# Side-chain swaps in a minibinder against a clostridial ACT protein

The target was the amino acid-binding ACT protein from Clostridia, possibly a single domain of it.

Target sequence: MFVKQLSVFIENREGRLEQVTEVLKEQDINILSLSMADTTEYGMLRMIVSDPDKAKAALREKGFSAMLTDVLAVKLEDQVGELHKMTHILCSQGLNIEYMYALASANRRAMIVKASDGETAARAVTDGGLVLYSNEEMCW

Starting minibinder: SRALRELEEEAAREFRRLGARDEGLSPDPDEDNGVLFSISYAGGHLVVTLSIPRISESMVRQYSRVLARAREIVAQ

Computed backbone of the complex, before any changes:
Amino acid sequence: MFVKQLSVFIENREGRLEQVTEVLKEQDINILSLSMADTTEYGMLRMIVSDPDKAKAALREKGFSAMLTDVLAVKLEDQVGELHKMTHILCSQGLNIEYMYALASANRRAMIVKASDGETAARAVTDGGLVLYSNEEMCW
Amino acid sequence: SRALRELEEEAAREFRRLGARDEGLSPDPDEDNGVLFSISYAGGHLVVTLSIPRISESMVRQYSRVLARAREIVAQ
Repeated sequence: MFVKQLSVFIENREGRLEQVTEVLKEQDINILSLSMADTTEYGMLRMIVSDPDKAKAALREKGFSAMLTDVLAVKLEDQVGELHKMTHILCSQGLNIEYMYALASANRRAMIVKASDGETAARAVTDGGLVLYSNEEMCW
Repeated sequence: SRALRELEEEAAREFRRLGARDEGLSPDPDEDNGVLFSISYAGGHLVVTLSIPRISESMVRQYSRVLARAREIVAQ
């Protein structure tokens, strides 16, 4: 079970981030998590949003380079112990964690994870007793 | 770095204050308002993450300011 992450390549220029979030606001799209992964000239803006398909379409209409990426939203009730368990499971399957970042919203705690093989990663973590959030559980 | 840690802590407090104001919550010292904020810098890669139930315009502006400051710190 995957969650759709919205990814936007943006220039490291003042105002570009605000332009993206303004487009989403105009479409009444809620942003639950915002993570900027930076390089010298460009950043990858990674977001969990309430309506990822609508968000991608709106951003592309405005000329942004937006895409959806399938990621895991791993439920973390005991964040220290379950994070270690998650990374151990993925490593034991020979999977690479390309990136991860935390999400907290209301009473939901999750780690958003992009693994080298998402389908194998999803099975491995669920077989190991961890729980994945669905898109529907993240969208409210 | 010490500068990034100080920025992270200051920014996290500010995001919690903004979240409480935007939702009309009482000033409860035990409440984190569901805010997660972190700055990570490793291997030349800066990652700045905010997670909160609803990200407002004021939070976006604050996030942008914090991101700019973090970039200045790592460029030193």

All structures and binding outcomes described here came from prediction, and none was measured.

## The second strand and the second helix

For the first candidate, H45N, binding to the target was predicted to improve. Binder position 45 lay in the second strand, where histidine only grazed target D38. Asparagine brushed both D38 and T39. A smaller polar side chain may have fitted this spot more easily, although such faint contacts did not explain the gain. H45N was carried forward in the working design, the best variant so far and the basis for the next comparison.

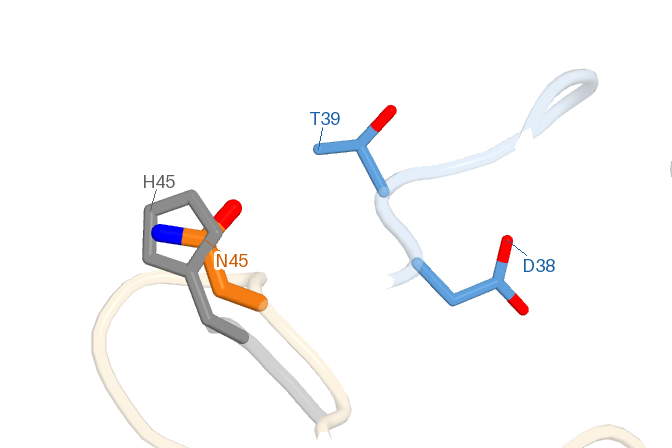
The H45N swap beside target D38 and T39, with the old side chain in gray, the new one in orange and target residues in blue. Each close-up shows one of several predicted models, with close polar atoms joined by dashes; the text follows the consensus of the predictions, so the two can differ.

The next swap was Y63V, and the binder's modelled hold on the target became far looser. From the binder's second helix, Y63 had packed against target L17, L34 and M36 and formed a hydrogen bond to the M36 backbone. Valine, short and without a hydroxyl, reached only L17. Binder V60 gained contact with L17, but R54 lost its packing against target N30, and I55 its backbone hydrogen bond to target I31. Tyrosine apparently anchored the helix by covering a hydrophobic patch while satisfying a polar backbone group. The working design kept Y63.

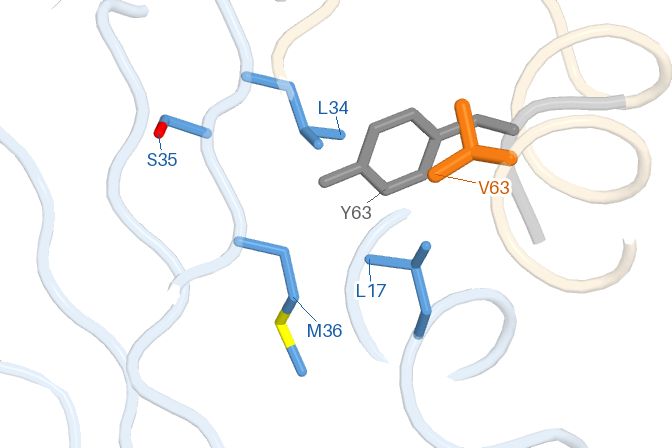
Y63V, shown with target L17, L34, S35 and M36.

## The loop between strand and helix

I55L was expected to weaken the complex. In the working design, I55 sat in the loop after the second strand, shared a backbone hydrogen bond with target I31 and rested against I31, S33 and L34. Leucine retained only the packing with I31, and neighbouring binder R54 lost contact with target N30. Because the two side chains have the same size and similar hydrophobicity, the difference probably lay in shape, with isoleucine branching closer to the backbone. The swap was not kept.

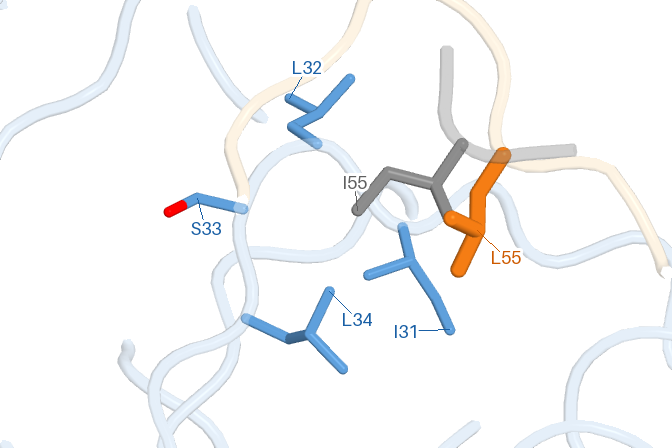
I55L alongside target I31, L32, S33 and L34.

## The helix face over the hydrophobic patch

For the Y63R candidate, predicted binding deteriorated sharply. The binder could no longer be placed reliably on the target, so no new contacts could be assigned. Arginine has length and can donate hydrogen bonds, but its charged tip was probably a poor substitute for an aromatic ring among target L17, L34 and M36. Tyrosine stayed.

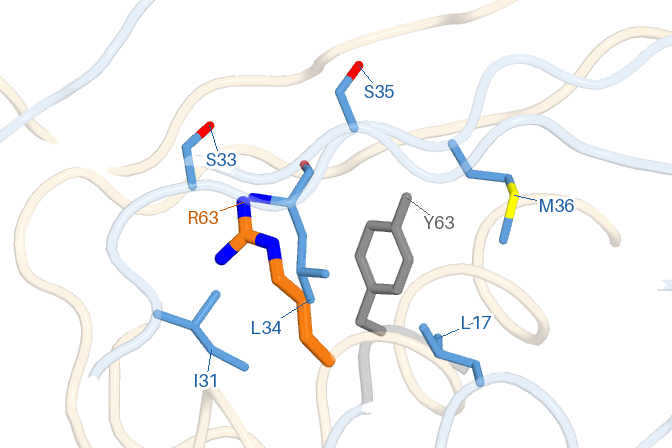
Y63R laid onto the working design's pose, near target L17, L34 and M36.

With Y63H, the computed hold on the target was far looser, and the bound arrangement was again uncertain. Histidine preserved a ring, but a smaller and more polar one, which probably could not both cover the patch and reach the backbone of target M36. Together, the valine, arginine and histidine candidates suggested that this position needed tyrosine's combination of reach, hydrophobic surface and terminal hydroxyl. The working design was unchanged.

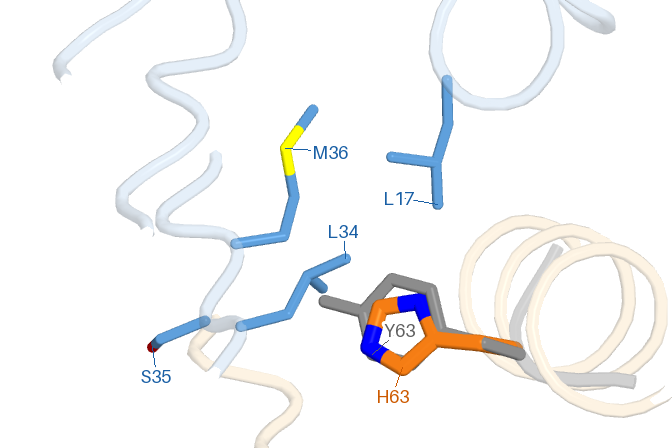
Y63H with target L17, L34, S35 and M36.

## The paired strand and the loop before the first strand

T49R was expected to weaken the complex greatly. Binder T49 lay midway along the second strand, whose backbone paired with the target between L32 and D38. The threonine formed a hydrogen bond to target S35 and nestled against S35 and Y101, whereas the arginine candidate gave no dependable model of the complex. Paired strands hold their side chains close together, so a long, charged residue may have had too little room. T49 was retained.

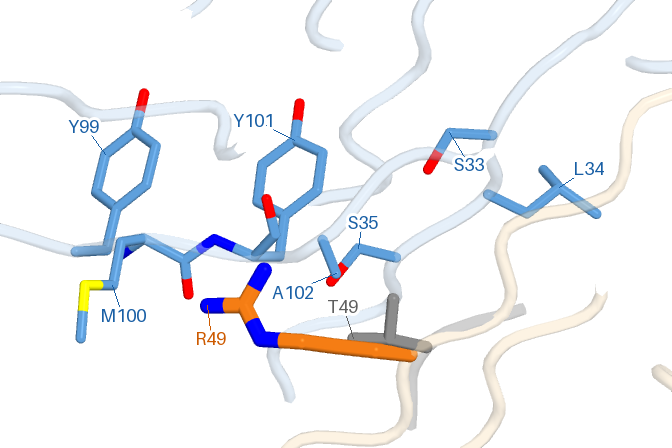
T49R superimposed on the working design's pose, with nearby target residues including S35, Y99 and Y101.

For L50I, modelled binding deteriorated severely. Both residues at this second-strand position made the same backbone hydrogen bond with target L34, and the only other difference was added packing of binder R71 against target D38. The contacts therefore did not explain the loss. Altered branching may have disturbed packing within the binder itself, and leucine was kept.

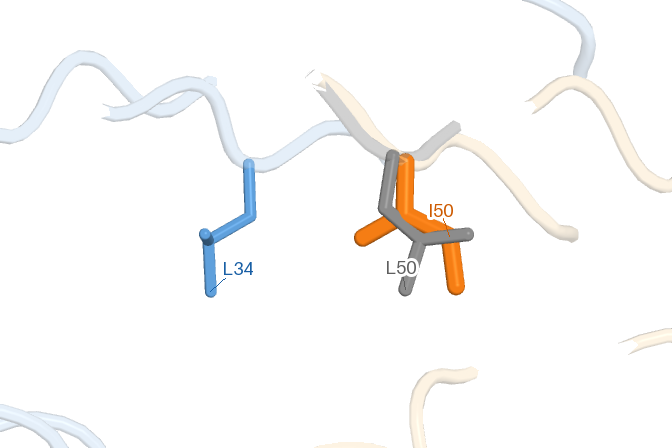
L50I opposite target L34.

The swap E31D left the binder with a looser predicted hold. Position 31 lay in a loop ahead of the binder's first strand, and neither glutamate nor aspartate made a lasting contact with the target. The swap preserved the charge and shortened the side chain by one methylene group, but the interface offered no reason why that mattered. The candidate was set aside.

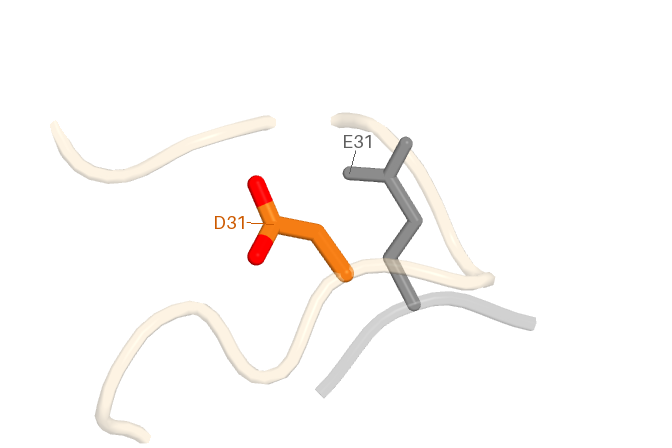
E31D in the binder, with no target residue near enough to be drawn.

S51V was expected to make the complex much weaker. Near the end of the second strand, binder S51 had formed hydrogen bonds to the backbones of target L32 and A104 while fitting against S33 and L103. With valine, no trustworthy binding geometry emerged. Serine appeared to bridge two stretches of target backbone in a confined space, a task for which a bulkier side chain without a hydroxyl is poorly equipped. S51 remained.

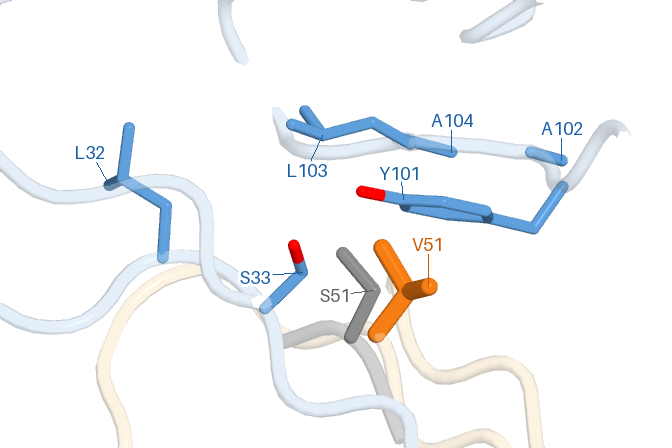
S51V among target residues including L32, S33, L103 and A104.

## The flanks of the paired strand

For the I55W candidate, binding was predicted to deteriorate greatly. Tryptophan in this binder loop still touched target I31 and L34, but lacked isoleucine's contact with S33 and its backbone hydrogen bond to I31. Packing was also lost between binder R54 and target N30, and between binder E57 and target K25. The large ring may have displaced the loop and the start of the helix. As with leucine, hydrophobicity alone seemed insufficient, and isoleucine was kept.

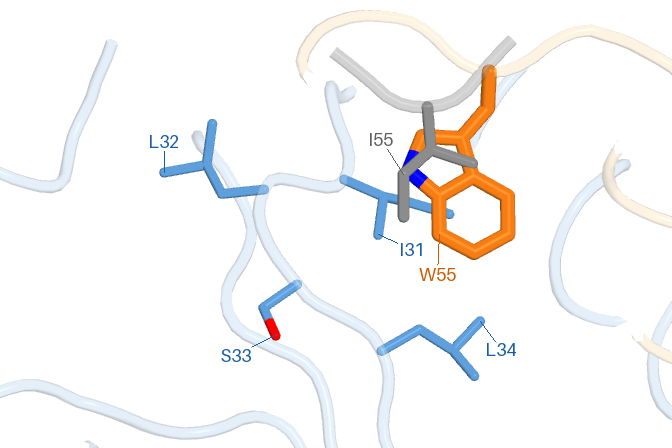
I55W next to target I31, L32, S33 and L34.

With R71I, the modelled grip on the target was far looser. Late in the second helix, binder R71 had lain against target N12, formed a hydrogen bond to it and made a salt bridge with target D38. The isoleucine candidate could not be positioned with confidence. A short hydrocarbon side chain can supply neither polar interaction, so the swap probably released this end of the helix. Arginine stayed in the working design.

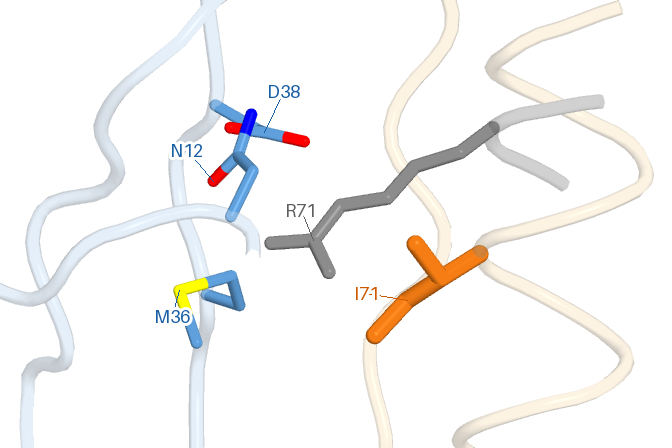
R71I laid onto the working design's pose, with target N12, M36 and D38.

L46R was expected to weaken the complex severely. Binder L46, early in the second strand, had met target D38 through a backbone hydrogen bond, and the arginine candidate yielded no reliable bound structure. Arginine can in principle make the same bond, so that contact did not account for the result. Leucine may instead have supported the binder's fold, and an acidic target residue nearby was evidently no guarantee that a positive charge would help. The swap was dropped.

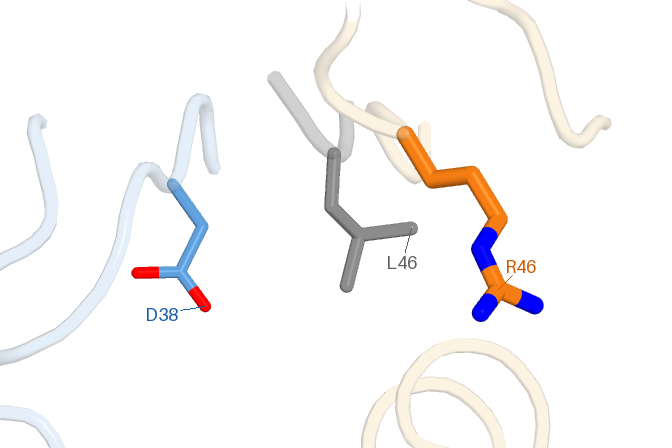
L46R overlaid on the working design's pose beside target D38.

For I52A, computed binding improved. At the end of the binder's second strand, alanine kept the backbone hydrogen bond that isoleucine had made with target L32. The differences appeared elsewhere: binder E31 gained a backbone hydrogen bond to target R109, and binder D32 settled against target N107, while binder I55 lost its backbone bond to target I31. Removing bulk may have let the loop carrying E31 and D32 approach the target more closely. H45N/I52A became the working design.

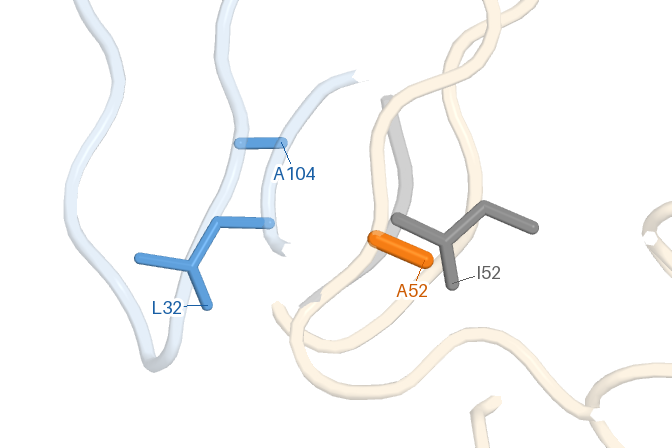
I52A with target L32 and A104.

The swap N45D made the predicted hold neither appreciably tighter nor looser. Aspartate gave up the glancing contacts with target D38 and T39. Elsewhere, target A106 gained a backbone hydrogen bond with binder N33 and packing with binder P53. Either these changes offset one another or the light contacts at position 45 counted for little. Both small polar residues seemed acceptable, and the working design kept asparagine.

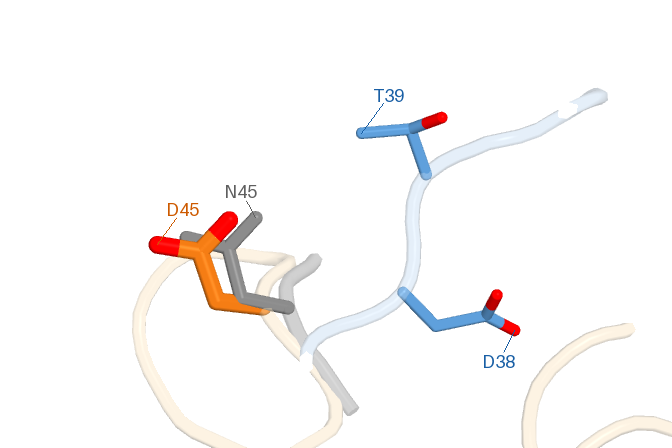
N45D near target D38 and T39.

## The helix, loop and strand around the target's sheet

L67H was expected to leave the strength of the complex about unchanged. From the second helix, binder L67 had rested on target M36. Histidine preserved that contact and added a hydrogen bond to target D38, but binder R71 lost its hydrogen bond to target N12. The gain and loss may have cancelled, which illustrated why a new bond must be weighed along with its effects on neighbours. L67 was retained.

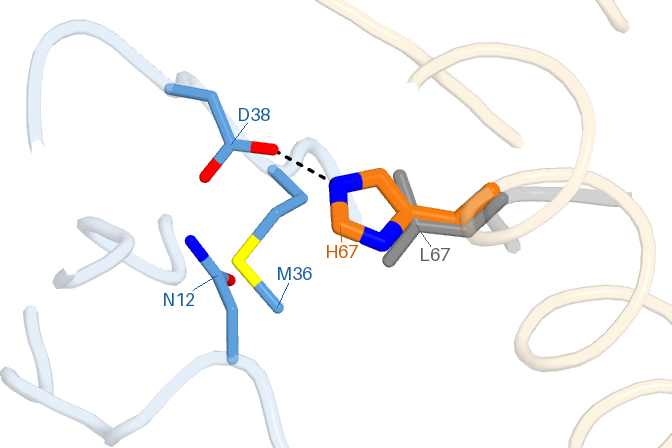
L67H with target N12, M36 and D38.

For the E31F candidate, predicted binding persisted at about the same level. This binder loop position now formed a hydrogen bond to target R109 through its backbone, and phenylalanine did so just as glutamate had. Binder L36 lost its packing against R109 at no evident net cost. A contact made by the main chain plausibly explained the tolerance for so different a side chain. The swap was not adopted.

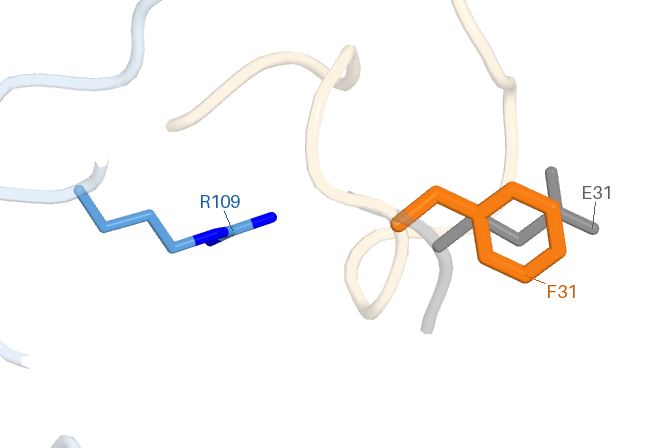
E31F beside target R109.

With E31K, the computed hold was essentially neither tighter nor looser. The backbone hydrogen bond to target R109 survived the charge reversal, and binder P53 gained contact with target A106. Attraction between glutamate and R109 thus seemed to contribute little. The unfavorable E31D swap had been made before I52A, when this backbone bond was absent, so the tolerance could not be assumed for every residue or background. E31 stayed.

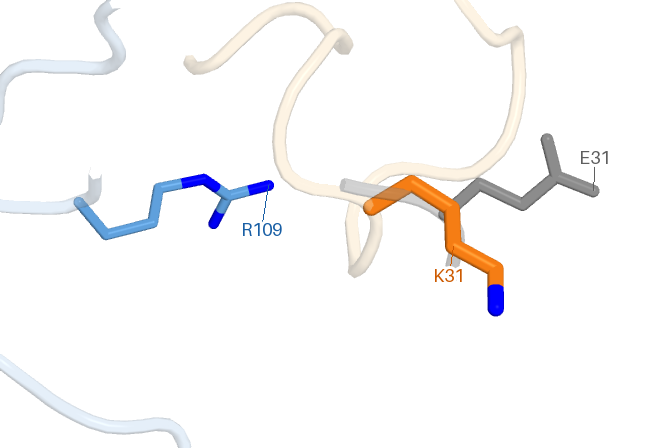
E31K beside target R109.

T49S was expected to leave the complex about as stable as before. In the binder's second strand, serine kept both the hydrogen bond and the packing with target S35, losing only the contact with target Y101. Set beside T49R, this suggested that a small side chain with a hydroxyl suited the position and that threonine's methyl group was dispensable. The working design kept T49.

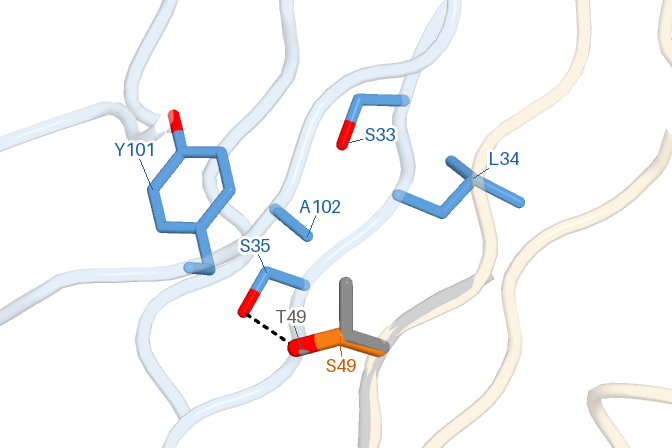
T49S with target S33, L34, S35, Y101 and A102.

## The whole interface

The best design in the series was H45N/I52A, whose predicted binding ranked far above that of the starting minibinder.

Final sequence: SRALRELEEEAAREFRRLGARDEGLSPDPDEDNGVLFSISYAGGNLVVTLSAPRISESMVRQYSRVLARAREIVAQ

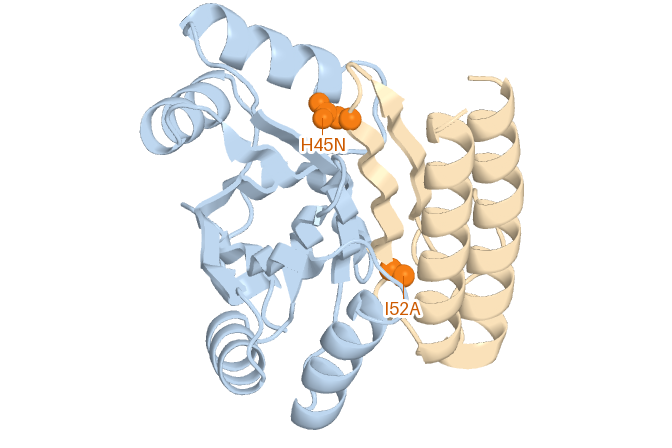
The final complex, with the target in pale blue, the binder in pale orange and the side chains changed by H45N/I52A as orange spheres.

The predictions favored a binder that paired a strand with the target's own, with binder positions 46, 48, 50 and 52 bonding through their backbones to target D38, M36, L34 and L32. Along that strand they favored small hydroxyl-bearing side chains: threonine or serine at 49, facing target S35, and serine at 51, between target L32 and A104. Compact residues suited the ends, with asparagine or aspartate at 45 and alanine at 52. Leucine was preferred at 46 and 50, even though those positions met the target through their backbones.

Beside the strand, the models favored tyrosine at binder position 63 over target L17, L34 and M36, isoleucine at 55 against target I31, and arginine at 71 reaching target N12 and D38. There was more freedom at binder position 67, which accepted histidine, and at 31, which accepted phenylalanine or lysine with A52 in place. The predictions argued against arginine at 46 or 49, valine at 51, a smaller or charged residue at 63, a bulky ring at 55 and a short hydrophobic residue at 71. Even the conservative swaps L50I, I55L and E31D were computed to weaken binding, so chemical similarity alone was an unsafe guide against this target.